Recognition of a YcfA-like protein by a nanobody

A tyrosine on a strand stands out among the lysines and glutamates of one face of this bacterial YcfA-like protein. The binder is a 113-residue nanobody, numbered sequentially along its chain rather than by an antibody scheme. All structures and effects on binding described here are a model's plausible estimates, and none is measured.

Target: MDKRLLRLDSRKVIKILEKEGFKLSRKKGSHFQYVGYVKGQKMRVTVIVNQKRFAPKTLKSMIEQSGLSEREWLELMDE

Starting nanobody: DVQLQASGGGSVQAGGSLRLSCVASQNISDLNLLGWYRQVPGSQRERVALIFKGKPKYAGSVEGRFTISRDNAKNSIYLQMNNLKPEDSAVYYCRATYWGAYWGQGTQVTVSS

A model of the two together, with the target as the first chain:
Amino acid sequence: MDKRLLRLDSRKVIKILEKEGFKLSRKKGSHFQYVGYVKGQKMRVTVIVNQKRFAPKTLKSMIEQSGLSEREWLELMDE
Amino acid sequence: DVQLQASGGGSVQAGGSLRLSCVASQNISDLNLLGWYRQVPGSQRERVALIFKGKPKYAGSVEGRFTISRDNAKNSIYLQMNNLKPEDSAVYYCRATYWGAYWGQGTQVTVSS
Repeated sequence: MDKRLLRLDSRKVIKILEKEGFKLSRKKGSHFQYVGYVKGQKMRVTVIVNQKRFAPKTLKSMIEQSGLSEREWLELMDE
Repeated sequence: DVQLQASGGGSVQAGGSLRLSCVASQNISDLNLLGWYRQVPGSQRERVALIFKGKPKYAGSVEGRFTISRDNAKNSIYLQMNNLKPEDSAVYYCRATYWGAYWGQGTQVTVSS
């Protein structure tokens, strides 16, 4: 995993998802579910808010849930 | 679904200019991110320019030469490309996001030295 992604906090993750057009669908405590479509498939990403940093496995899971690649996340992060 | 139709590509000599256009099927004021990307065969698609929350941003290789803009009344996104170089030759794609990403079909830009 690219080390730049490891520096993402909750706000930056949400900004990436918003740039891709994902929208907040559900709040359950600190768990926010964002929904979007990637290649015609509905994708749901659960983000734990107010995190200054994510474990690498958690970040990888959010990237996988989004249906986007790490490269796409890096591009959206720089935007 | 958002439909995007890109046009305005062509062949020009180095130093020339082209203006790409992308017409959206939906009101572009509702779209989250508007952008232009390019791809050379065998390479990954690269970001050229984008507008997010009204702020344009450019790849370093095109900054000062390219200008992204939009016209909400015409439901269109533009890329003005000035001082074109052979390395700008690529297929250019417009992109918009609304509950995910939508891509236009490509328009070829060829810059001869």

The starting nanobody, which has no reliable predicted pose, is the first working design. Substitutions are always in the binder, and each trial is made on the working design and compared with it.

Trial 1. Leu33Arg puts a positive charge in CDR1, where the leucine has no assignable contacts. The variant underperforms in silico. It too lacks a reliable pose, so contacts cannot explain the difference, and Leu33 stays.

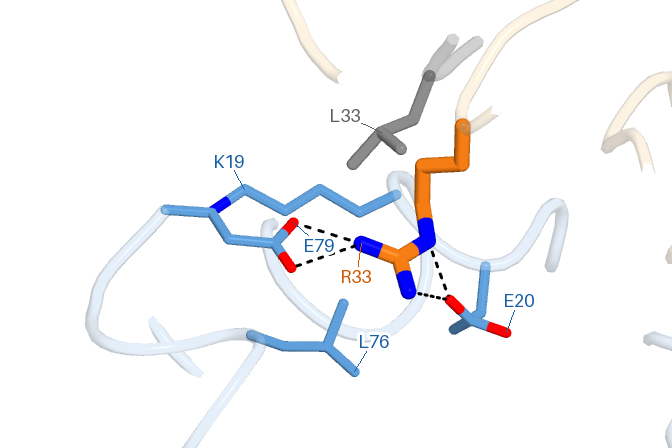
Leu33Arg near target Lys19, Glu20, Leu76 and Glu79, with the old side chain gray, the new one orange and target residues blue. The close-ups each come from a single predicted structure, whose polar contacts are dashed; the text follows the consensus of the predictions, so the two can differ.

Trial 2. Gly100Ser adds a small hydroxyl-bearing side chain to CDR3, again with no earlier contacts to go by. The calculation strongly favors it, and it becomes the working design. A defined pose appears, with Ser100 lying against target Tyr37 and hydrogen bonding to its backbone. That bond, and perhaps the loss of glycine's flexibility, may fix the loop against the strand.

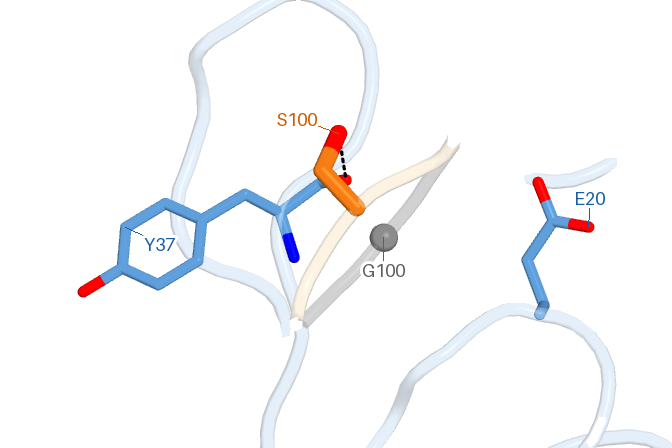
Gly100Ser with target Glu20 and Tyr37.

Trial 3. Phe52Tyr adds a hydroxyl to a CDR2 ring that rests on Lys15, Glu18 and Lys19 of a target helix. It underperforms by a wide margin in silico, and no dependable pose remains. The ring probably covers the hydrocarbon stems of these charged residues, where a hydroxyl may find neither room nor a partner.

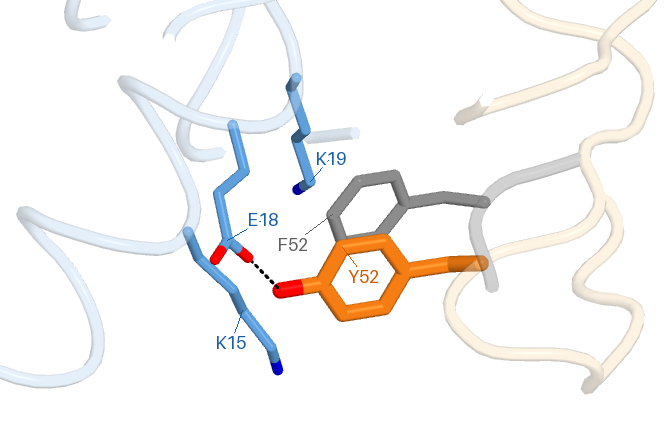
Phe52Tyr with target Lys15, Glu18 and Lys19.

Trial 4. Phe52Leu offers the same three helix residues an aliphatic side chain. The calculation strongly disfavors it. A pose survives, but Leu52 only grazes target Lys19. Binder Arg95 gains a hydrogen bond to the Lys19 backbone and Thr97 a contact with target Gly21, while binder Asn32 loses target Gly21 and Lys23, and Arg47 loses the backbone of target Glu75. Hydrophobicity alone seems insufficient without the ring's breadth.

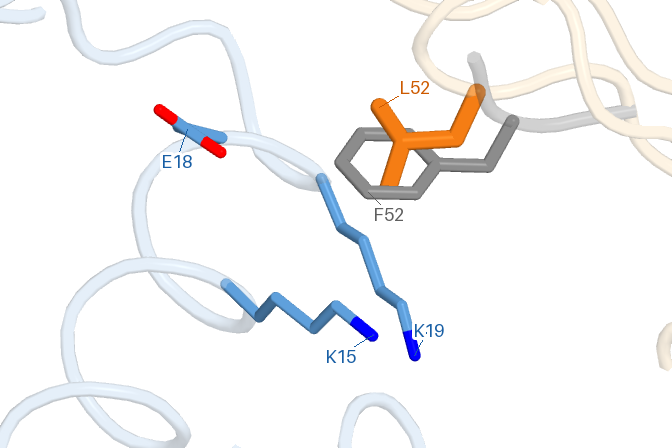
Phe52Leu with target Lys15, Glu18 and Lys19.

Trial 5. Arg95His + Tyr98Leu + Ser100Asn alters three CDR3 residues, which respectively form a salt bridge with target Glu20, lean on Lys23 and bond to the Tyr37 backbone. The combination greatly underperforms in silico and cannot be placed with confidence. A charge, a ring and a small polar group change together, so none can be singled out.

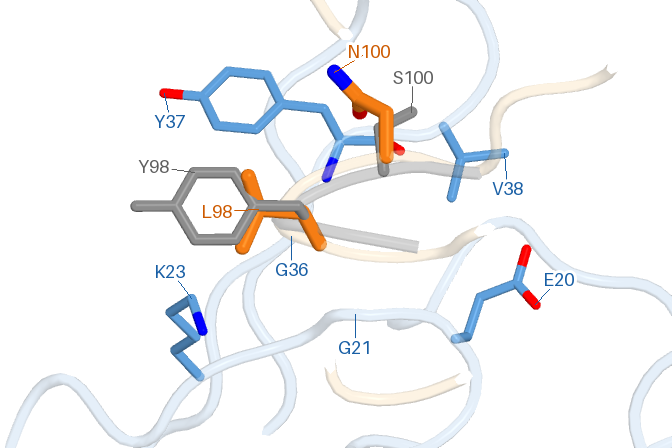
Ser100Asn and Tyr98Leu overlaid on the earlier pose, with target Glu20, Gly21, Lys23 and Tyr37.

Trial 6. Phe52Trp + Arg95Asn + Thr97Asn enlarges the ring on the helix, removes the charge paired with target Glu20, and replaces a threonine that touches target Lys19 and Glu20 and bonds to the Lys19 backbone. The set is heavily disfavored by the calculation, and the pose becomes uncertain. Any of the three could disturb the fit along the helix.

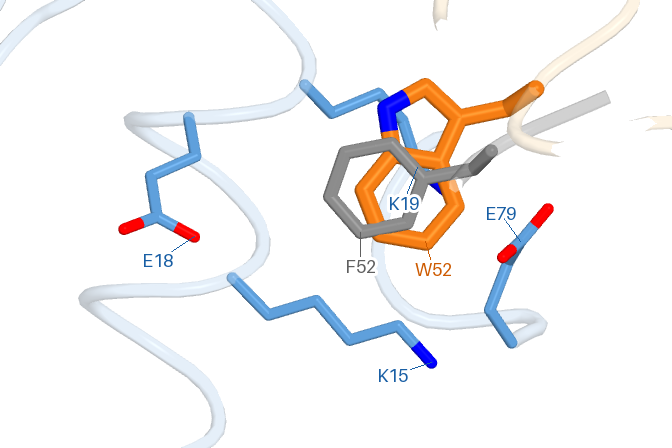
Phe52Trp with target Lys15, Glu18, Lys19 and Glu79.

Trial 7. Tyr98Val shortens the residue that lies against target Lys23. In silico it underperforms badly, leaving no settled pose. An aromatic face suits the long lysine side chain, which valine may be too short to cover.

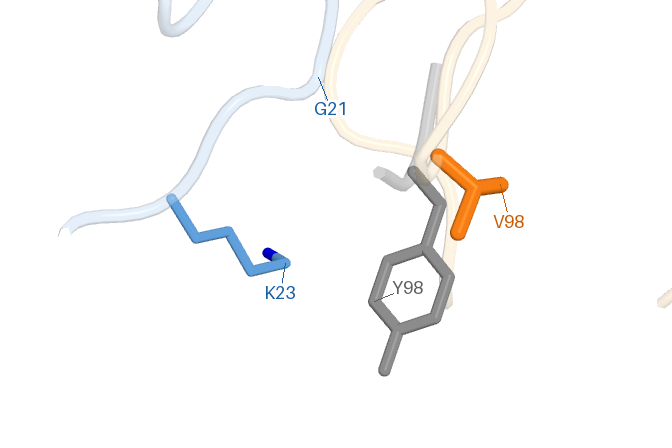
Tyr98Val with target Gly21 and Lys23.

Trial 8. Arg95Asn, now alone, replaces the salt-bridge partner of target Glu20. The calculation disfavors it sharply and finds no reliable pose. Short, neutral asparagine presumably cannot serve this acidic spot. Its effect could account for trial 6, which therefore says little about the other two substitutions.

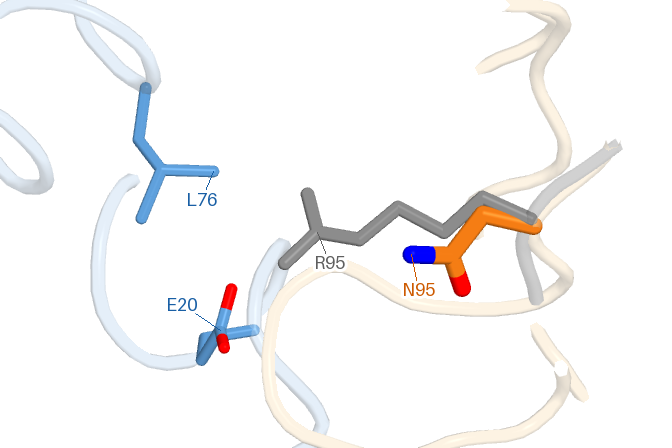
Arg95Asn overlaid on the earlier pose, with target Glu20 and Leu76.

Trial 9. Tyr98Trp + Trp99Tyr + Ala101Gly swaps two aromatics and trims an alanine that only brushes target Glu20. Binder Tyr98 and Trp99 both touch target Lys23, and Trp99 also touches Val35 and makes main-chain hydrogen bonds with target Gly21 and Tyr37. The variant greatly underperforms in silico, without a defined pose. Ring shape may matter, although added flexibility from glycine is another candidate.

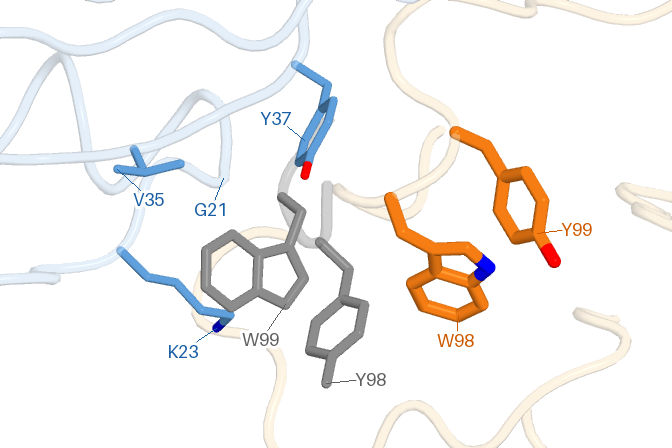
Trp99Tyr and Tyr98Trp overlaid on the earlier pose, with target Gly21, Lys23, Val35 and Tyr37.

Trial 10. Phe52Pro replaces the ring over target Lys15, Glu18 and Lys19 with a compact, rigid residue. It is strongly disfavored by the calculation, and no trustworthy pose results. Proline probably covers too little of the helix and may also distort CDR2.

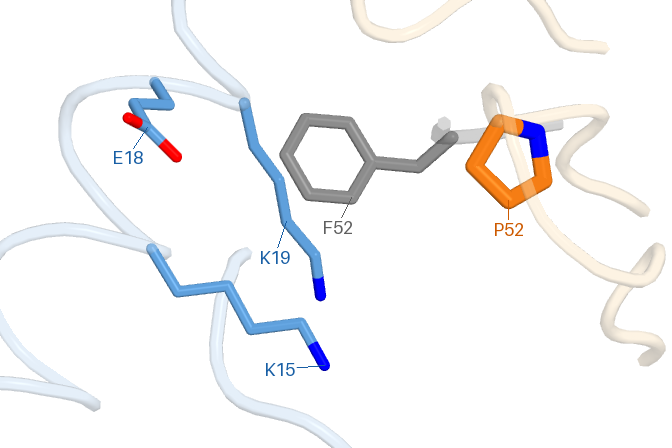
Phe52Pro overlaid on the earlier pose, with target Lys15, Glu18 and Lys19.

Trial 11. Leu50Val shortens a CDR2 residue that has no persistent target contact. It outperforms the working design in silico and takes its place. Val50 now touches target Glu79, as do the binder's framework residues Arg47 and Tyr37, the latter adding a hydrogen bond. In exchange, binder Arg47 loses its bond to the target Glu75 backbone, Phe52 its contact with Lys15, and Lys57 its salt bridge with Asp78. The smaller side chain may make room for Glu79 at the end of the target chain.

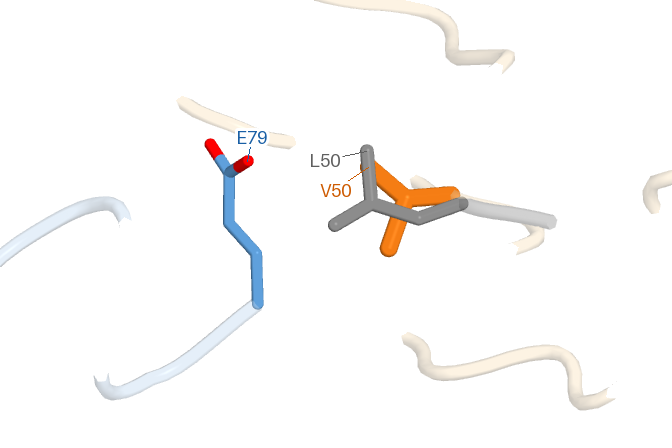
Leu50Val with target Glu79.

Trial 12. Ser100Tyr puts a large ring where serine bonds to the backbone of target Tyr37. The calculation disfavors it heavily, and the pose is no longer defined. Tyrosine retains a hydroxyl, but probably holds it too far out to make the same bond.

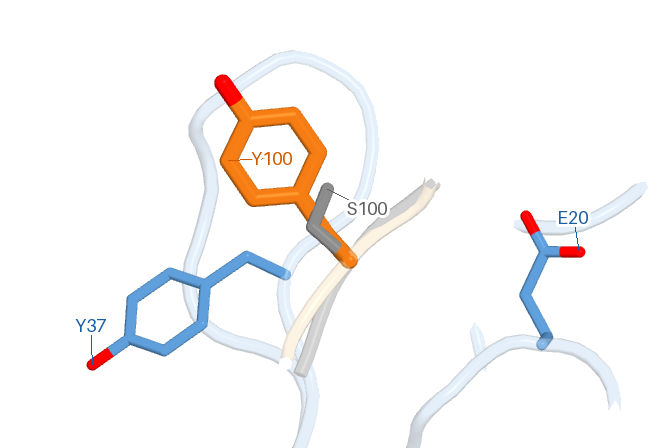
Ser100Tyr overlaid on the earlier pose, with target Glu20 and Tyr37.

Trial 13. Thr97Ile changes the residue that sits against target Lys19 and Glu20 and bonds to the Lys19 backbone. It underperforms severely in silico, with no dependable pose. Isoleucine keeps the branching but is larger and lacks the hydroxyl, suggesting that a small polar group is needed at the helix end.

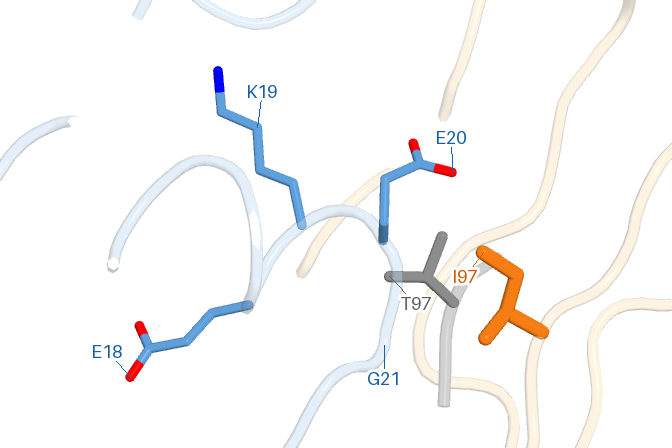
Thr97Ile with target Glu18, Lys19, Glu20 and Gly21.

Trial 14. Ser100Leu brings a nonpolar side chain to the contact with target Tyr37. This is strongly disfavored by the calculation, which again cannot place the binder reliably. Taken with glycine and tyrosine, leucine suggests that the position needs both small size and a hydrogen-bonding group.

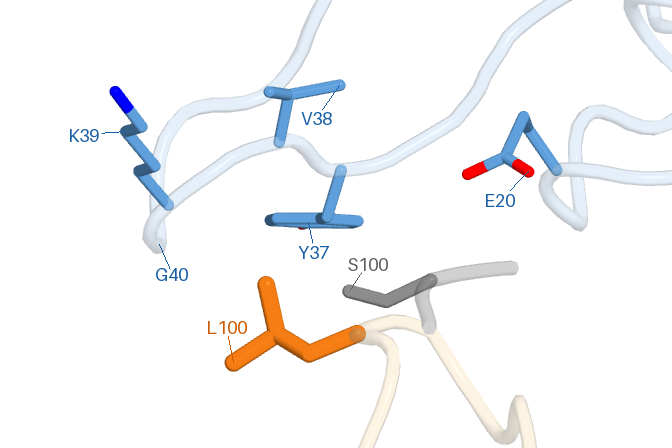
Ser100Leu with target Glu20, Tyr37, Val38, Lys39 and Gly40.

Trial 15. Ile28Val + Arg95Lys + Ala101Lys changes a CDR1 residue with no lasting contact, an arginine that now bridges target Glu20 and Glu79, and the alanine that brushes Glu20. The combination outperforms in silico and becomes the working design. Lys95 pairs with Glu79, Lys101 lies against Glu20 and forms a salt bridge with it, and Val28 still makes no lasting contact. Binder Asn32 gains a bond to the target Phe22 backbone, and Phe52 regains target Lys15. Giving each glutamate its own positive partner is a plausible reason, but no substitution is tested alone.

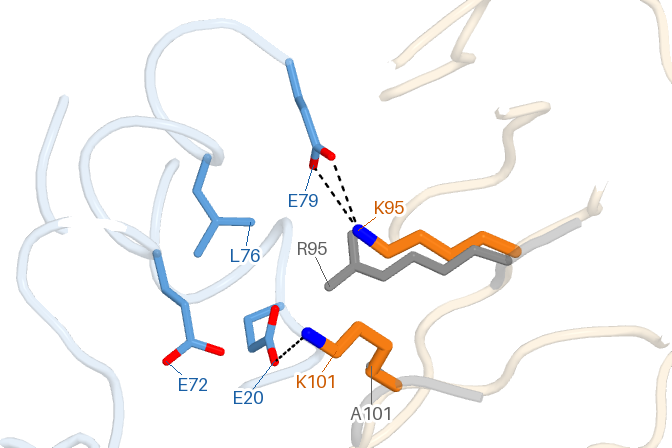
Arg95Lys and Ala101Lys with target Glu20, Glu72, Leu76 and Glu79.

Trial 16. Leu33Met + Lys53Leu + Tyr98Pro alters residues that respectively touch target Lys19, form a salt bridge with Glu18 and lean on Lys23. The calculation disfavors the set by a large margin and yields no reliable pose. The lost charge pair, the lost ring or proline's constraint on CDR3 could each contribute, and the effect of methionine cannot be separated.

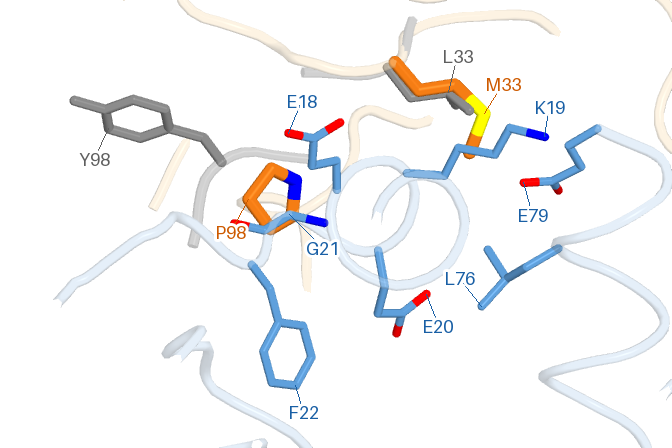
Tyr98Pro and Leu33Met overlaid on the earlier pose, with target Glu18, Lys19, Glu20, Gly21 and Phe22.

The best design is that of trial 15, carrying Ile28Val + Leu50Val + Arg95Lys + Gly100Ser + Ala101Lys. It far outperforms the starting nanobody in silico, and its interface is predicted with confidence.

Final nanobody: DVQLQASGGGSVQAGGSLRLSCVASQNVSDLNLLGWYRQVPGSQRERVAVIFKGKPKYAGSVEGRFTISRDNAKNSIYLQMNNLKPEDSAVYYCKATYWSKYWGQGTQVTVSS

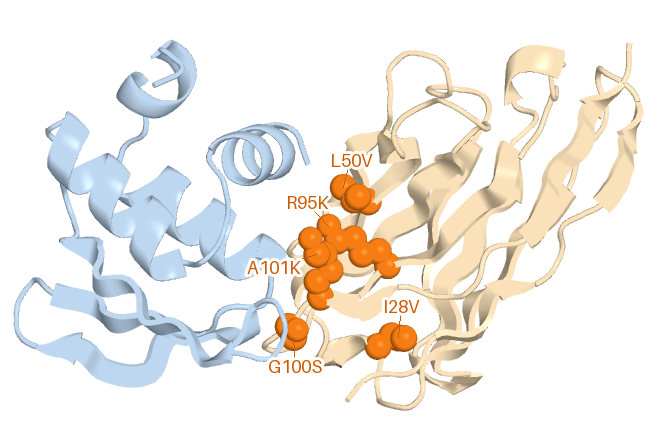
The final complex, with the target pale blue, the binder pale orange and side chains that differ from the start shown as orange spheres.

The predictions favor a binder that meets this target's exposed backbone with small polar groups: Ser100 at target Tyr37 and Thr97 at Lys19, supported by Asn32 at Glu18 and Phe22 and by the main chain of Trp99. They favor aromatic faces over the target's lysines, with Phe52 on Lys15 and Lys19, and Tyr98 and Trp99 on Lys23. The acidic residues are matched by positive charges, Lys95 for target Glu79, Lys101 for Glu20 and Lys53 for Glu18, although only position 95 is probed by itself. Valine is preferred to leucine at binder position 50, apparently helping the framework meet Glu79, even though its own contact is not among those of the final model.

The predictions argue against glycine or bulky residues at binder position 100, isoleucine at 97, a short neutral residue at 95 and valine at 98. At position 52, every replacement tried is disfavored, even one that adds only a hydroxyl.